The target was a sigma factor from Sporosarcina, possibly a single domain of it: MMNFEDVLEQYEPMISASIRKLNIYRDHENFRQAARVALWQAWNRFDDAKGNFTPFAYRSIRGAMLDELKK

The starting binder was a nanobody, numbered here sequentially along its chain: QVQLVESGGGSVQAGGSLRLSCAASGKTSSIILMGWFRQAPGKEREGVAALYRGVDISYYADSVKGRFTVSLDNAKNTVYLQMNSLKPEDTALYYCAAWPLGSSTGLGERGVKYWGQGTQVTVSA

Modelled complex:
């Protein structure tokens, strides 16, 4: 049985890579939290029959981080 | 079920290059990470490189960073490992690996569900 904690563990490296790619050098935890919420929302909305979760998760994480940058 | 088939191994002199291929077949939609491990004689199997399927995010062991590149041809479901500037210490049996969604170890070996049979890379001085 798959749960969100296992999914989150698989995508923590993606969150870390996205922080680096966006040149986020302070307030890392705010960005991580925003990304984790976005990943959770993506996971709850995702339909396996519609394809690969990773591009959907990535777009959701990136969008949340860009929104966080506007604050 | 997913099957992984490696190819491209062989013998080269130090400083040379090789490209490994791993074709994935079957129900690949559940696979979110693909990558490469290696095991040298007398050593534990170690992660070499991995990538997320469908996005441009890759991860490398420190010992290969700058020399090896992992990439994916999505249309062929094939992951590649380009190995440049090869050293004798890169000699090992190289395994293709795939992680399904929901395995609990990130890039760790314990989360790998599908393994290839391995392809030998031998780098002579």
């Amino acid at each position: 049985m798959m749960n969100f904690e296992d999914v989150l563990e698989q995508y923590e490296p993606m969150i870390s890579a996205s922080i680096r790619k966006l040149n986020i050098y302070r307030d890392h935890e705010n960005f991580r939290q925003a990304a984790r919420v976005a990943l959770w929302q993506a996971w709850n909305r995702f339909d396996d029959a519609k394809g690969n979760f990773t591009p959907f998760a990535y777009r959701s994480i990136r969008g949340a981080m860009l929104d966080e940058l506007k604050k | 079920q997913v099957q992984l088939v490696e190819s491209g191994g062989g013998s080269v002199q130090a400083g040379g290059s090789l490209r490994l291929s791993c074709a994935a077949s079957g129900k690949t939609s559940s696979i979110i990470l693909m990558g490469w491990f290696r095991q040298a004689p007398g050593k534990e199997r170690e992660g070499v490189a991995a990538l997320y399927r469908g996005v441009d995010i890759s991860y490398y062991a420190d010992s290969v960073k700058g020399r090896f590149t992992v990439s994916l041809d999505n249309a062929k479901n094939t992951v590649y490992l380009q190995m440049n500037s090869l050293k004798p210490e890169d000699t090992a049996l190289y395994y293709c690996a795939a992680w399904p969604l929901g395995s609990s170890t990130g890039l760790g070996e314990r989360g790998v569900k599908y393994w290839g049979q391995g392809t030998q890379v031998t780098v002579s001085a």

All structures and binding effects described here were computed predictions, not measurements.

## Design 1

The replacements were V55E, L101N and S104L. The binder's Val55 had rested on target Thr54 and Tyr58, its Leu101 had lain against target Met2, Val7 and Phe53, and its Ser104 had grazed target Asp6 and Glu9. Predicted binding trailed far behind that of the starting sequence, which remained the parent. No reliable complex emerged, perhaps because polar groups now faced surfaces previously covered by hydrocarbon.

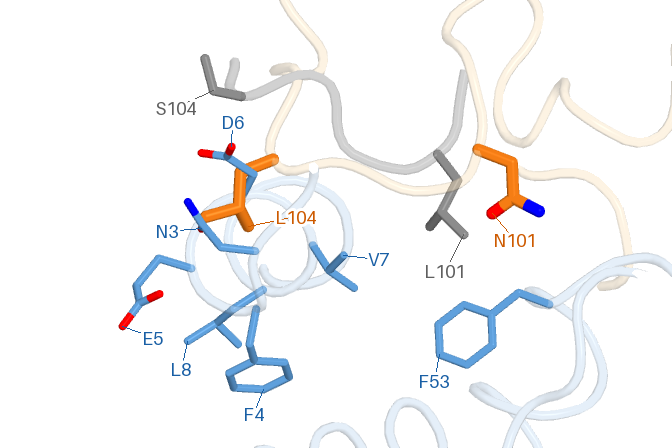
L101N and S104L are overlaid on the parent's pose near target Asp6, Val7 and Phe53, with old side chains gray, new ones orange and target residues blue. Throughout, dashed lines are the polar contacts of just the one model drawn; the text follows the consensus of the predictions, so the two can differ.

## Design 2

This design combined Y52F, G102L and S104R. In the binder, Tyr52 had hydrogen-bonded to the backbone of target Gln10 and Met14 while packing against Tyr11, Met14 and Thr54. Binder Gly102 had bonded to target Gln10 through its backbone, and Ser104 had made little contact. The model expected binding to fall steeply and could not place the nanobody with confidence. Phenylalanine lacks tyrosine's hydroxyl, but crowding from the enlarged CDR3 residues was also a plausible cause.

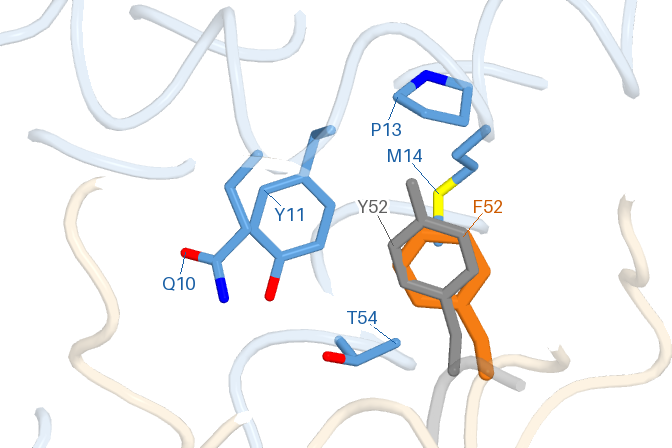
Y52F is shown with target Gln10, Tyr11, Met14 and Thr54.

## Design 3

Y52L and L101R altered the binder residues lying on target Met14 and Phe53, respectively, while G54A changed a glycine that skimmed target Asn52 and Pro55. Together they appeared to impair modelled binding severely, leaving the pose uncertain. Losing an aromatic ring and bringing a charge to a nonpolar patch could each have been costly.

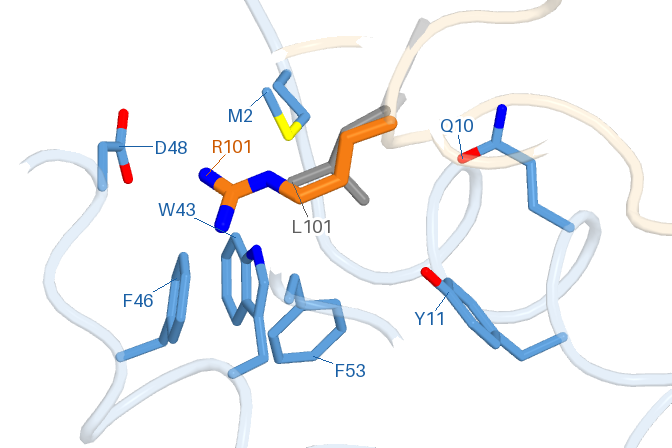
L101R is overlaid on the parent's pose near target Met2, Tyr11, Trp43 and Phe53.

## Design 4

Y52W exchanged the binder's tyrosine beside target Tyr11 and Met14, and P100A replaced a proline whose backbone bonded to target Gln10. The pair gave an improved predicted affinity, and this design became the parent sequence.

Binder Trp52 still packed on target Tyr11, Met14 and Thr54, without the tyrosine's hydrogen bonds, and Ala100 kept the backbone bond. Binder Ile57 shifted from target Met14 to Ala17, and Leu101 reached target Tyr11. Hydrogen bonds from binder Arg53 to target Asn52 and from binder Ser103 to target Gln10 disappeared. The broader ring may have outweighed these losses, although removing the rigid proline could also have helped.

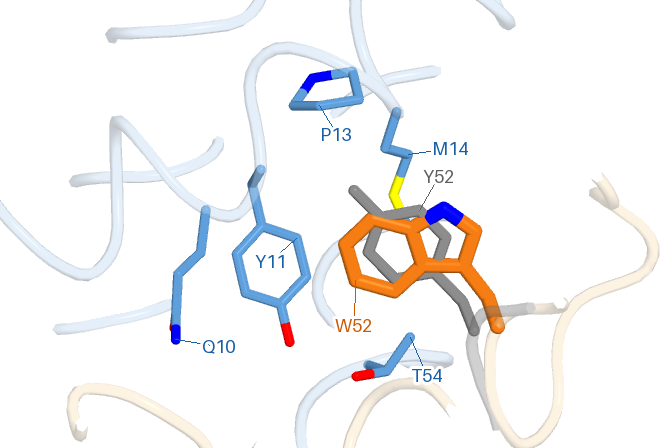
Y52W is shown among target Gln10, Tyr11, Met14 and Thr54.

## Design 5

W52M replaced the binder's new tryptophan, and S104H changed a serine whose backbone now bonded to target Gln10. Computed binding fell well short of the parent's, with no dependable docking arrangement. Methionine is hydrophobic but flexible, and may have been a poor substitute for a broad, flat ring.

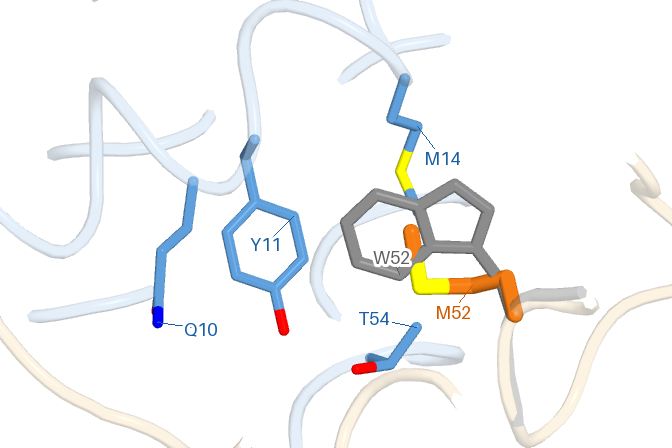
W52M is overlaid on the parent's pose beside target Tyr11, Met14 and Thr54.

## Design 6

The replacements were I32S, R53W and S104G. The binder's Ile32 had packed against target Gln10 and Tyr11, its Arg53 had brushed target Thr54 and Pro55, and its Ser104 had bonded to target Gln10. Binding was expected to rise, and all three were carried into the new parent sequence.

Binder Ser32 hydrogen-bonded to target Tyr11 and, through its backbone, to Thr54. Target Asn52 gained packing from binder Trp53 and backbone bonds from binder Ser29 and Ile31. Binder Trp52 gained contact with target Gln10, while Leu107 lost it and Gly104 only grazed it. A smaller residue at binder position 32 may have let CDR1 settle closer, though no replacement was tested alone.

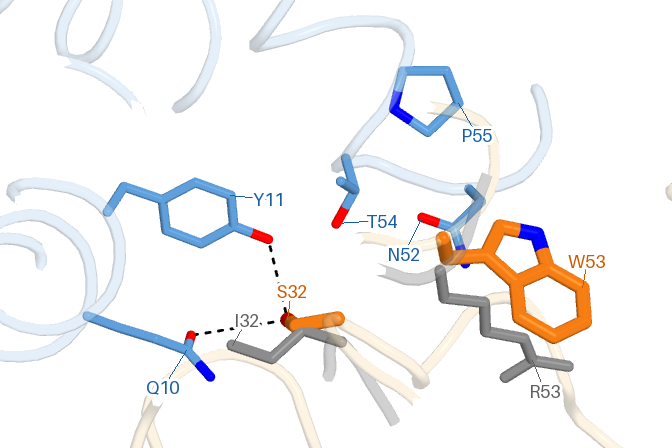
I32S and R53W are shown with target Gln10, Tyr11, Asn52 and Thr54.

## Design 7

This design carried L33I, L101H and T105G. Binder Leu101 had nestled among target Met2, Val7, Tyr11, Trp43 and Phe53. Binder Leu33 had scarcely reached target Gln10, and Thr105 had no consistent contact. The set appeared to enhance predicted binding and became the parent sequence.

Of the leucine's packing partners, binder His101 kept only target Phe53, but it added a hydrogen bond to Thr54. Binder Ser32 traded its bond to target Tyr11 and its backbone bond to Thr54 for a side-chain bond to Thr54, and binder Val55 reached target Met14. Histidine can both pack and hydrogen-bond, which may have suited this partly polar site. Binder Ile33 and Gly105 made no new contacts, but might have influenced loop shape.

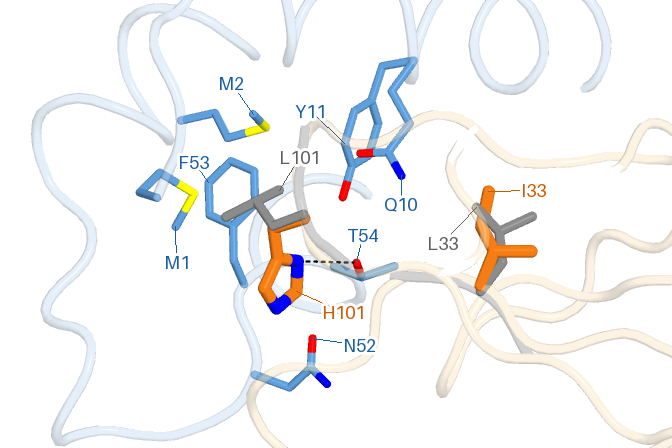
L101H and L33I are shown with target Gln10, Tyr11, Phe53 and Thr54.

## Design 8

I31T and G104Y changed binder residues whose backbones bonded to target Asn52 and Gln10, respectively, while H101W enlarged the ring beside target Phe53. The predicted affinity was badly compromised, and no convincing pose was found. The bulky aromatics may not have fitted where CDR3 approached the target closely.

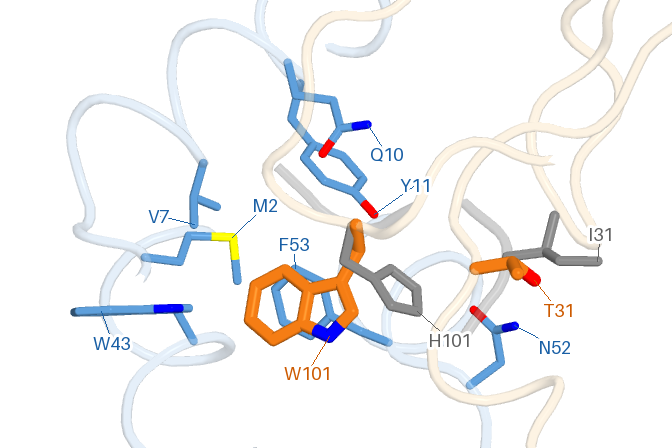
H101W and I31T are shown with target Tyr11, Trp43, Asn52 and Phe53.

## Design 9

I31N again changed the binder's contact with target Asn52. G54I and G102T put branched side chains on binder glycines that had skimmed target Pro55 and bonded to target Gln10, respectively. Modelled binding lagged far behind the parent's, without a trustworthy complex. Glycine allows tight approaches and backbone angles that branched residues resist, which offered one explanation.

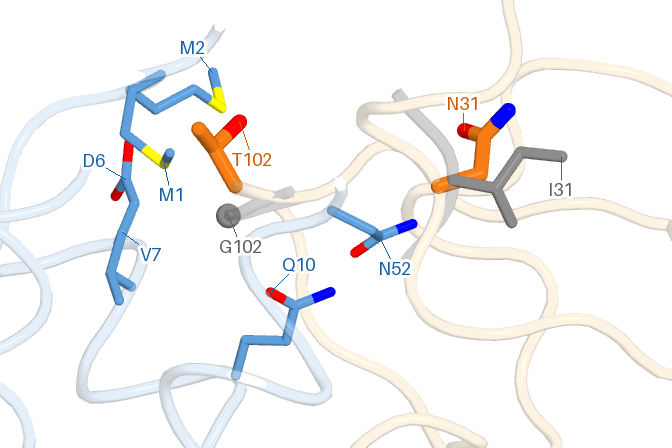
G102T and I31N are overlaid on the parent's pose near target Val7, Gln10 and Asn52.

## Design 10

The replacements were S32G, I33T and D56E. The binder's Ser32 had hydrogen-bonded to target Gln10 and Thr54, and its Ile33 had lightly touched target Gln10. Binder Asp56 had held target Lys21 by a salt bridge and a backbone bond. The model expected binding to drop sharply and left the pose unresolved. Removing the serine hydroxyl and lengthening the acid might both have disturbed polar contacts.

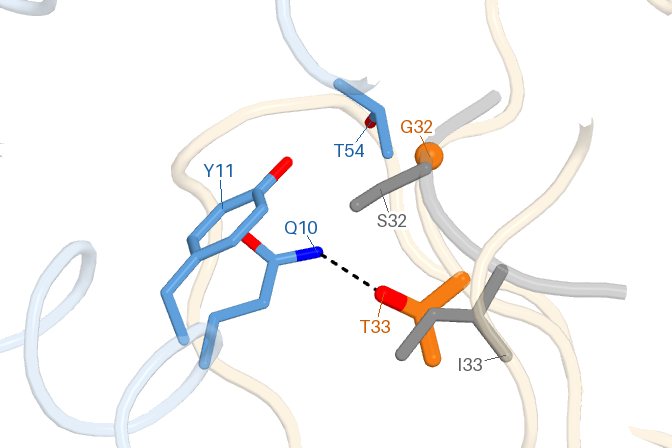
S32G and I33T are shown with target Gln10, Tyr11 and Thr54.

## Design 11

S32Y enlarged the binder's serine between target Gln10 and Thr54, and Y59L changed a residue that only brushed target Pro13 and Met14. The pair appeared to weaken predicted binding greatly, and the nanobody had no well-defined placement. Tyrosine retains a hydroxyl but holds it much farther out, probably too far for this site.

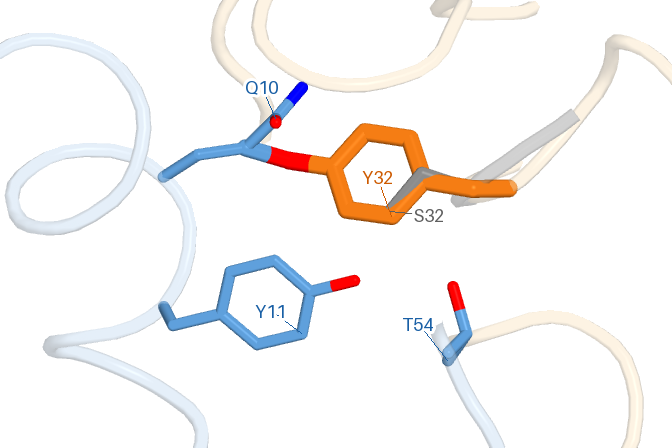
S32Y is shown beside target Gln10, Tyr11 and Thr54.

## Design 12

D56E lengthened the binder's acid paired with target Lys21, and H101L restored leucine where histidine had met target Phe53 and Thr54. The predicted affinity was compromised, though less drastically than in the other rejected designs.

Binder Glu56 kept the backbone bond but lost the salt bridge. Binder Leu101 regained packing on target Met2, Val7 and Tyr11 and kept Phe53, but made no bond to Thr54. Binder Ser32 also lost its bond to target Gln10. The extra nonpolar contact apparently did not repay the polar losses, although the two replacements could not be separated.

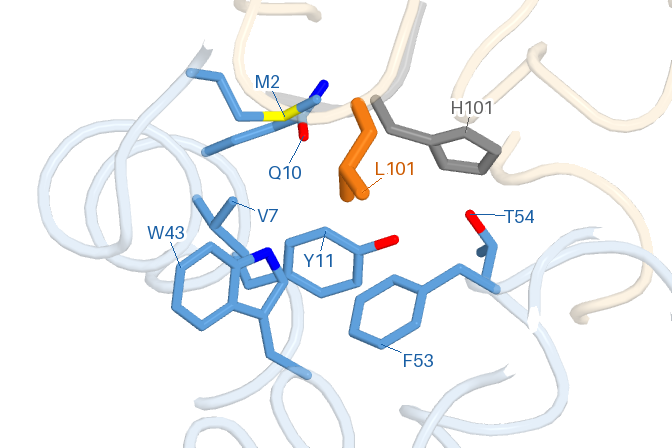
H101L is shown among target Met2, Val7, Tyr11, Phe53 and Thr54.

## Design 13

This design joined D56Y, S103G and G104F. The binder's Asp56 had paired with target Lys21, its Ser103 had grazed target Met2 and Gln10, and its Gly104 had bonded to target Gln10. Computed binding was far below the parent's, and no credible pose remained. Tyrosine could not supply the salt bridge, and phenylalanine may have crowded CDR3.

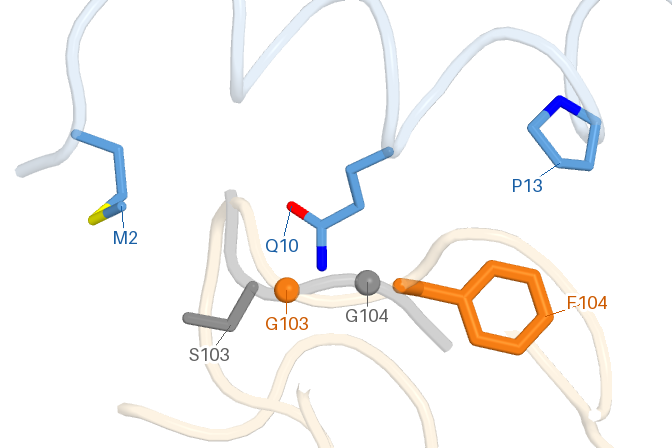
G104F and S103G are shown with target Met2, Gln10 and Pro13.

## Design 14

G54A and S103A changed binder residues lightly touching target Pro55 and target Met2 and Gln10, respectively, while G104T altered the glycine bonded to Gln10. Binding was expected to fall markedly.

Binder Ala54 packed on target Pro55 and Ile57 regained target Met14, while Ala103 still brushed target Gln10. However, binder Thr104 merely grazed target Glu9, and both Ser32 and His101 lost their bonds to target Thr54. Even small additions seemed able to shift the loops out of hydrogen-bonding position.

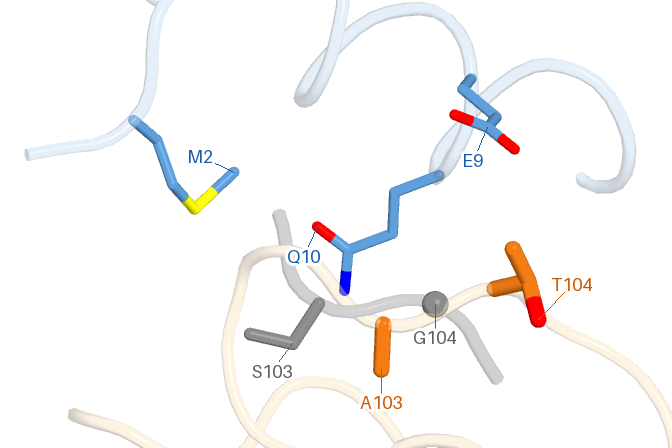
S103A and G104T are shown with target Met2, Glu9 and Gln10.

## Design 15

W52M and H101M replaced the binder's rings on either side of target Thr54, and G104S restored a serine where glycine had bonded to target Gln10. The combination appeared to impair modelled binding heavily.

Binder Met52 packed only on target Met14, Met101 kept target Phe53 without bonding to Thr54, and Ser104 lost the bond to target Gln10. Binder Ser32 now bonded to target Thr54 through its backbone instead, Val55 left target Met14, and Tyr59 gained target Pro13. The methionines probably could not reproduce the tryptophan's coverage or the histidine's polar contact.

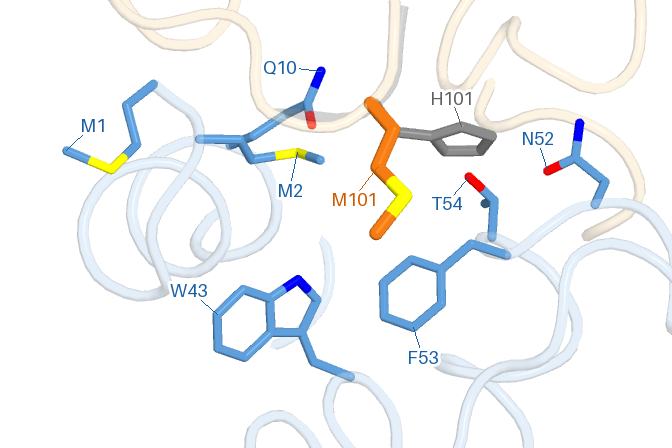
H101M is shown with target Met2, Trp43, Phe53 and Thr54.

## Design 16

T28L changed a binder residue at the fringe of target Asn52, W52Q replaced the ring on target Tyr11 and Met14, and D56Y removed the charge facing target Lys21. The predicted affinity was much reduced, with no secure pose. Giving up both aromatic packing and the salt bridge was the likely cause.

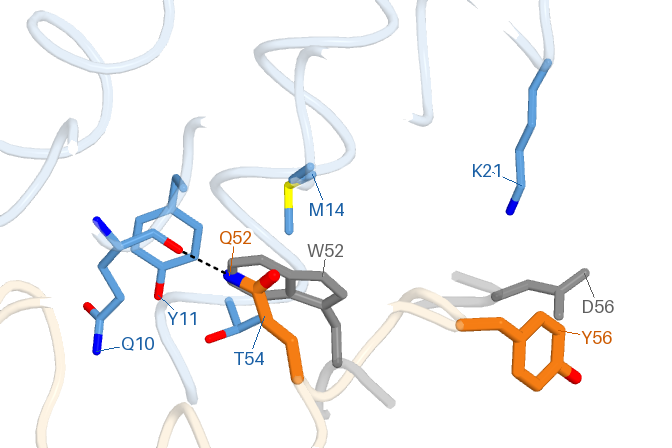
W52Q and D56Y are shown with target Tyr11, Met14, Lys21 and Thr54.

## Design 17

Y59R altered the binder's light contact with target Pro13 and Met14, while G102L and G104S changed glycines bonded to target Gln10. Predicted binding trailed the parent's by a wide margin, and the complex could not be modelled reliably. As in designs 2 and 9, a side chain at binder position 102 may have obstructed the backbone's approach.

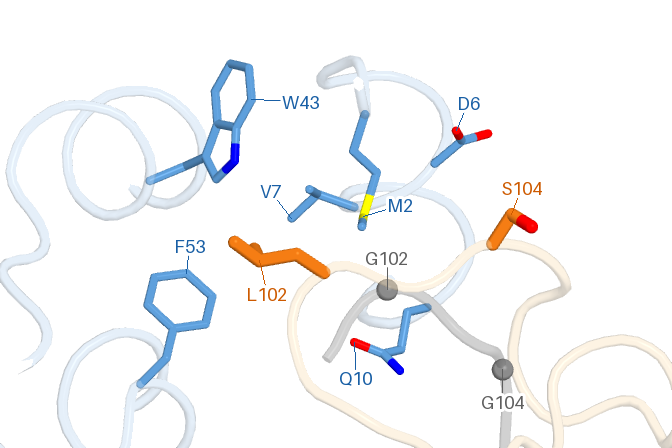
G102L and G104S are shown with target Asp6, Val7, Gln10 and Phe53.

## Design 18

The replacements were T28R, S29G and G54D. The binder's Thr28 had grazed target Asn52, its Ser29 had bonded to that residue through the backbone, and its Gly54 had skimmed target Pro55. The model expected a large fall in binding and gave no firm placement. The old contacts did not clearly explain this result.

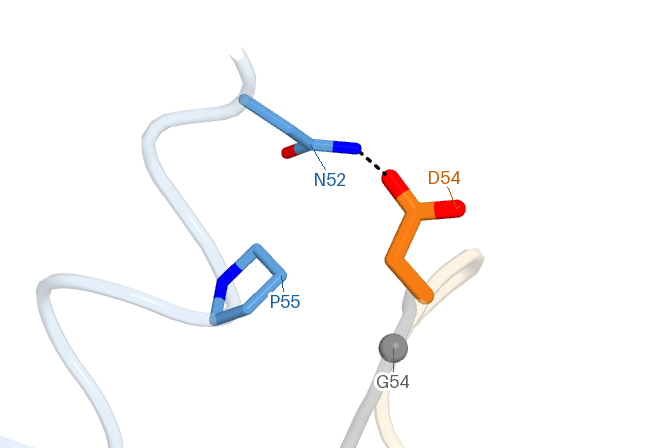
G54D is shown beside target Asn52 and Pro55.

## What the predictions favored

Design 7 was the best overall, with a confidently modelled interface and far better predicted binding than the start. It carried I32S, L33I, Y52W, R53W, P100A, L101H, S104G and T105G.

Its sequence was: QVQLVESGGGSVQAGGSLRLSCAASGKTSSISIMGWFRQAPGKEREGVAALWWGVDISYYADSVKGRFTVSLDNAKNTVYLQMNSLKPEDTALYYCAAWAHGSGGGLGERGVKYWGQGTQVTVSA

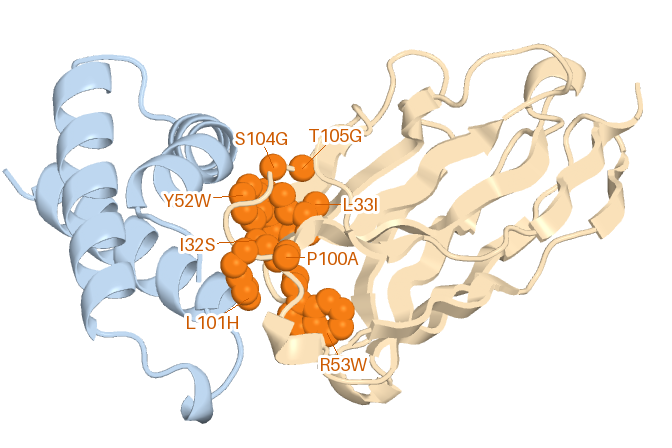
The whole final complex is shown with the target pale blue, the binder pale orange and the side chains that differ from the start as orange spheres.

The predictions favored a broad aromatic residue at binder position 52, with tryptophan covering target Gln10, Tyr11, Met14 and Thr54. Beside it, binder Val55 and Ile57 supplied nonpolar packing across target Met14, Ala17, Pro55 and Tyr58, and the short acid Asp56 paired with target Lys21.

Target Gln10 took backbone hydrogen bonds from binder Ala100, Gly102 and Gly104, an arrangement that seemed to favor small side chains. Target Thr54 was best served by a small hydroxyl-bearing residue at binder position 32 and a histidine at 101, which also packed on target Phe53. Target Asn52 met the backbone of binder Ser29 and Ile31 and the ring of Trp53.

Designs fared poorly in the predictions when they put a nonaromatic residue at binder position 52, added side chains to the glycines at 54, 102 or 104, or replaced Ser32 or Asp56. Because every design combined replacements, these were patterns across designs rather than isolated effects.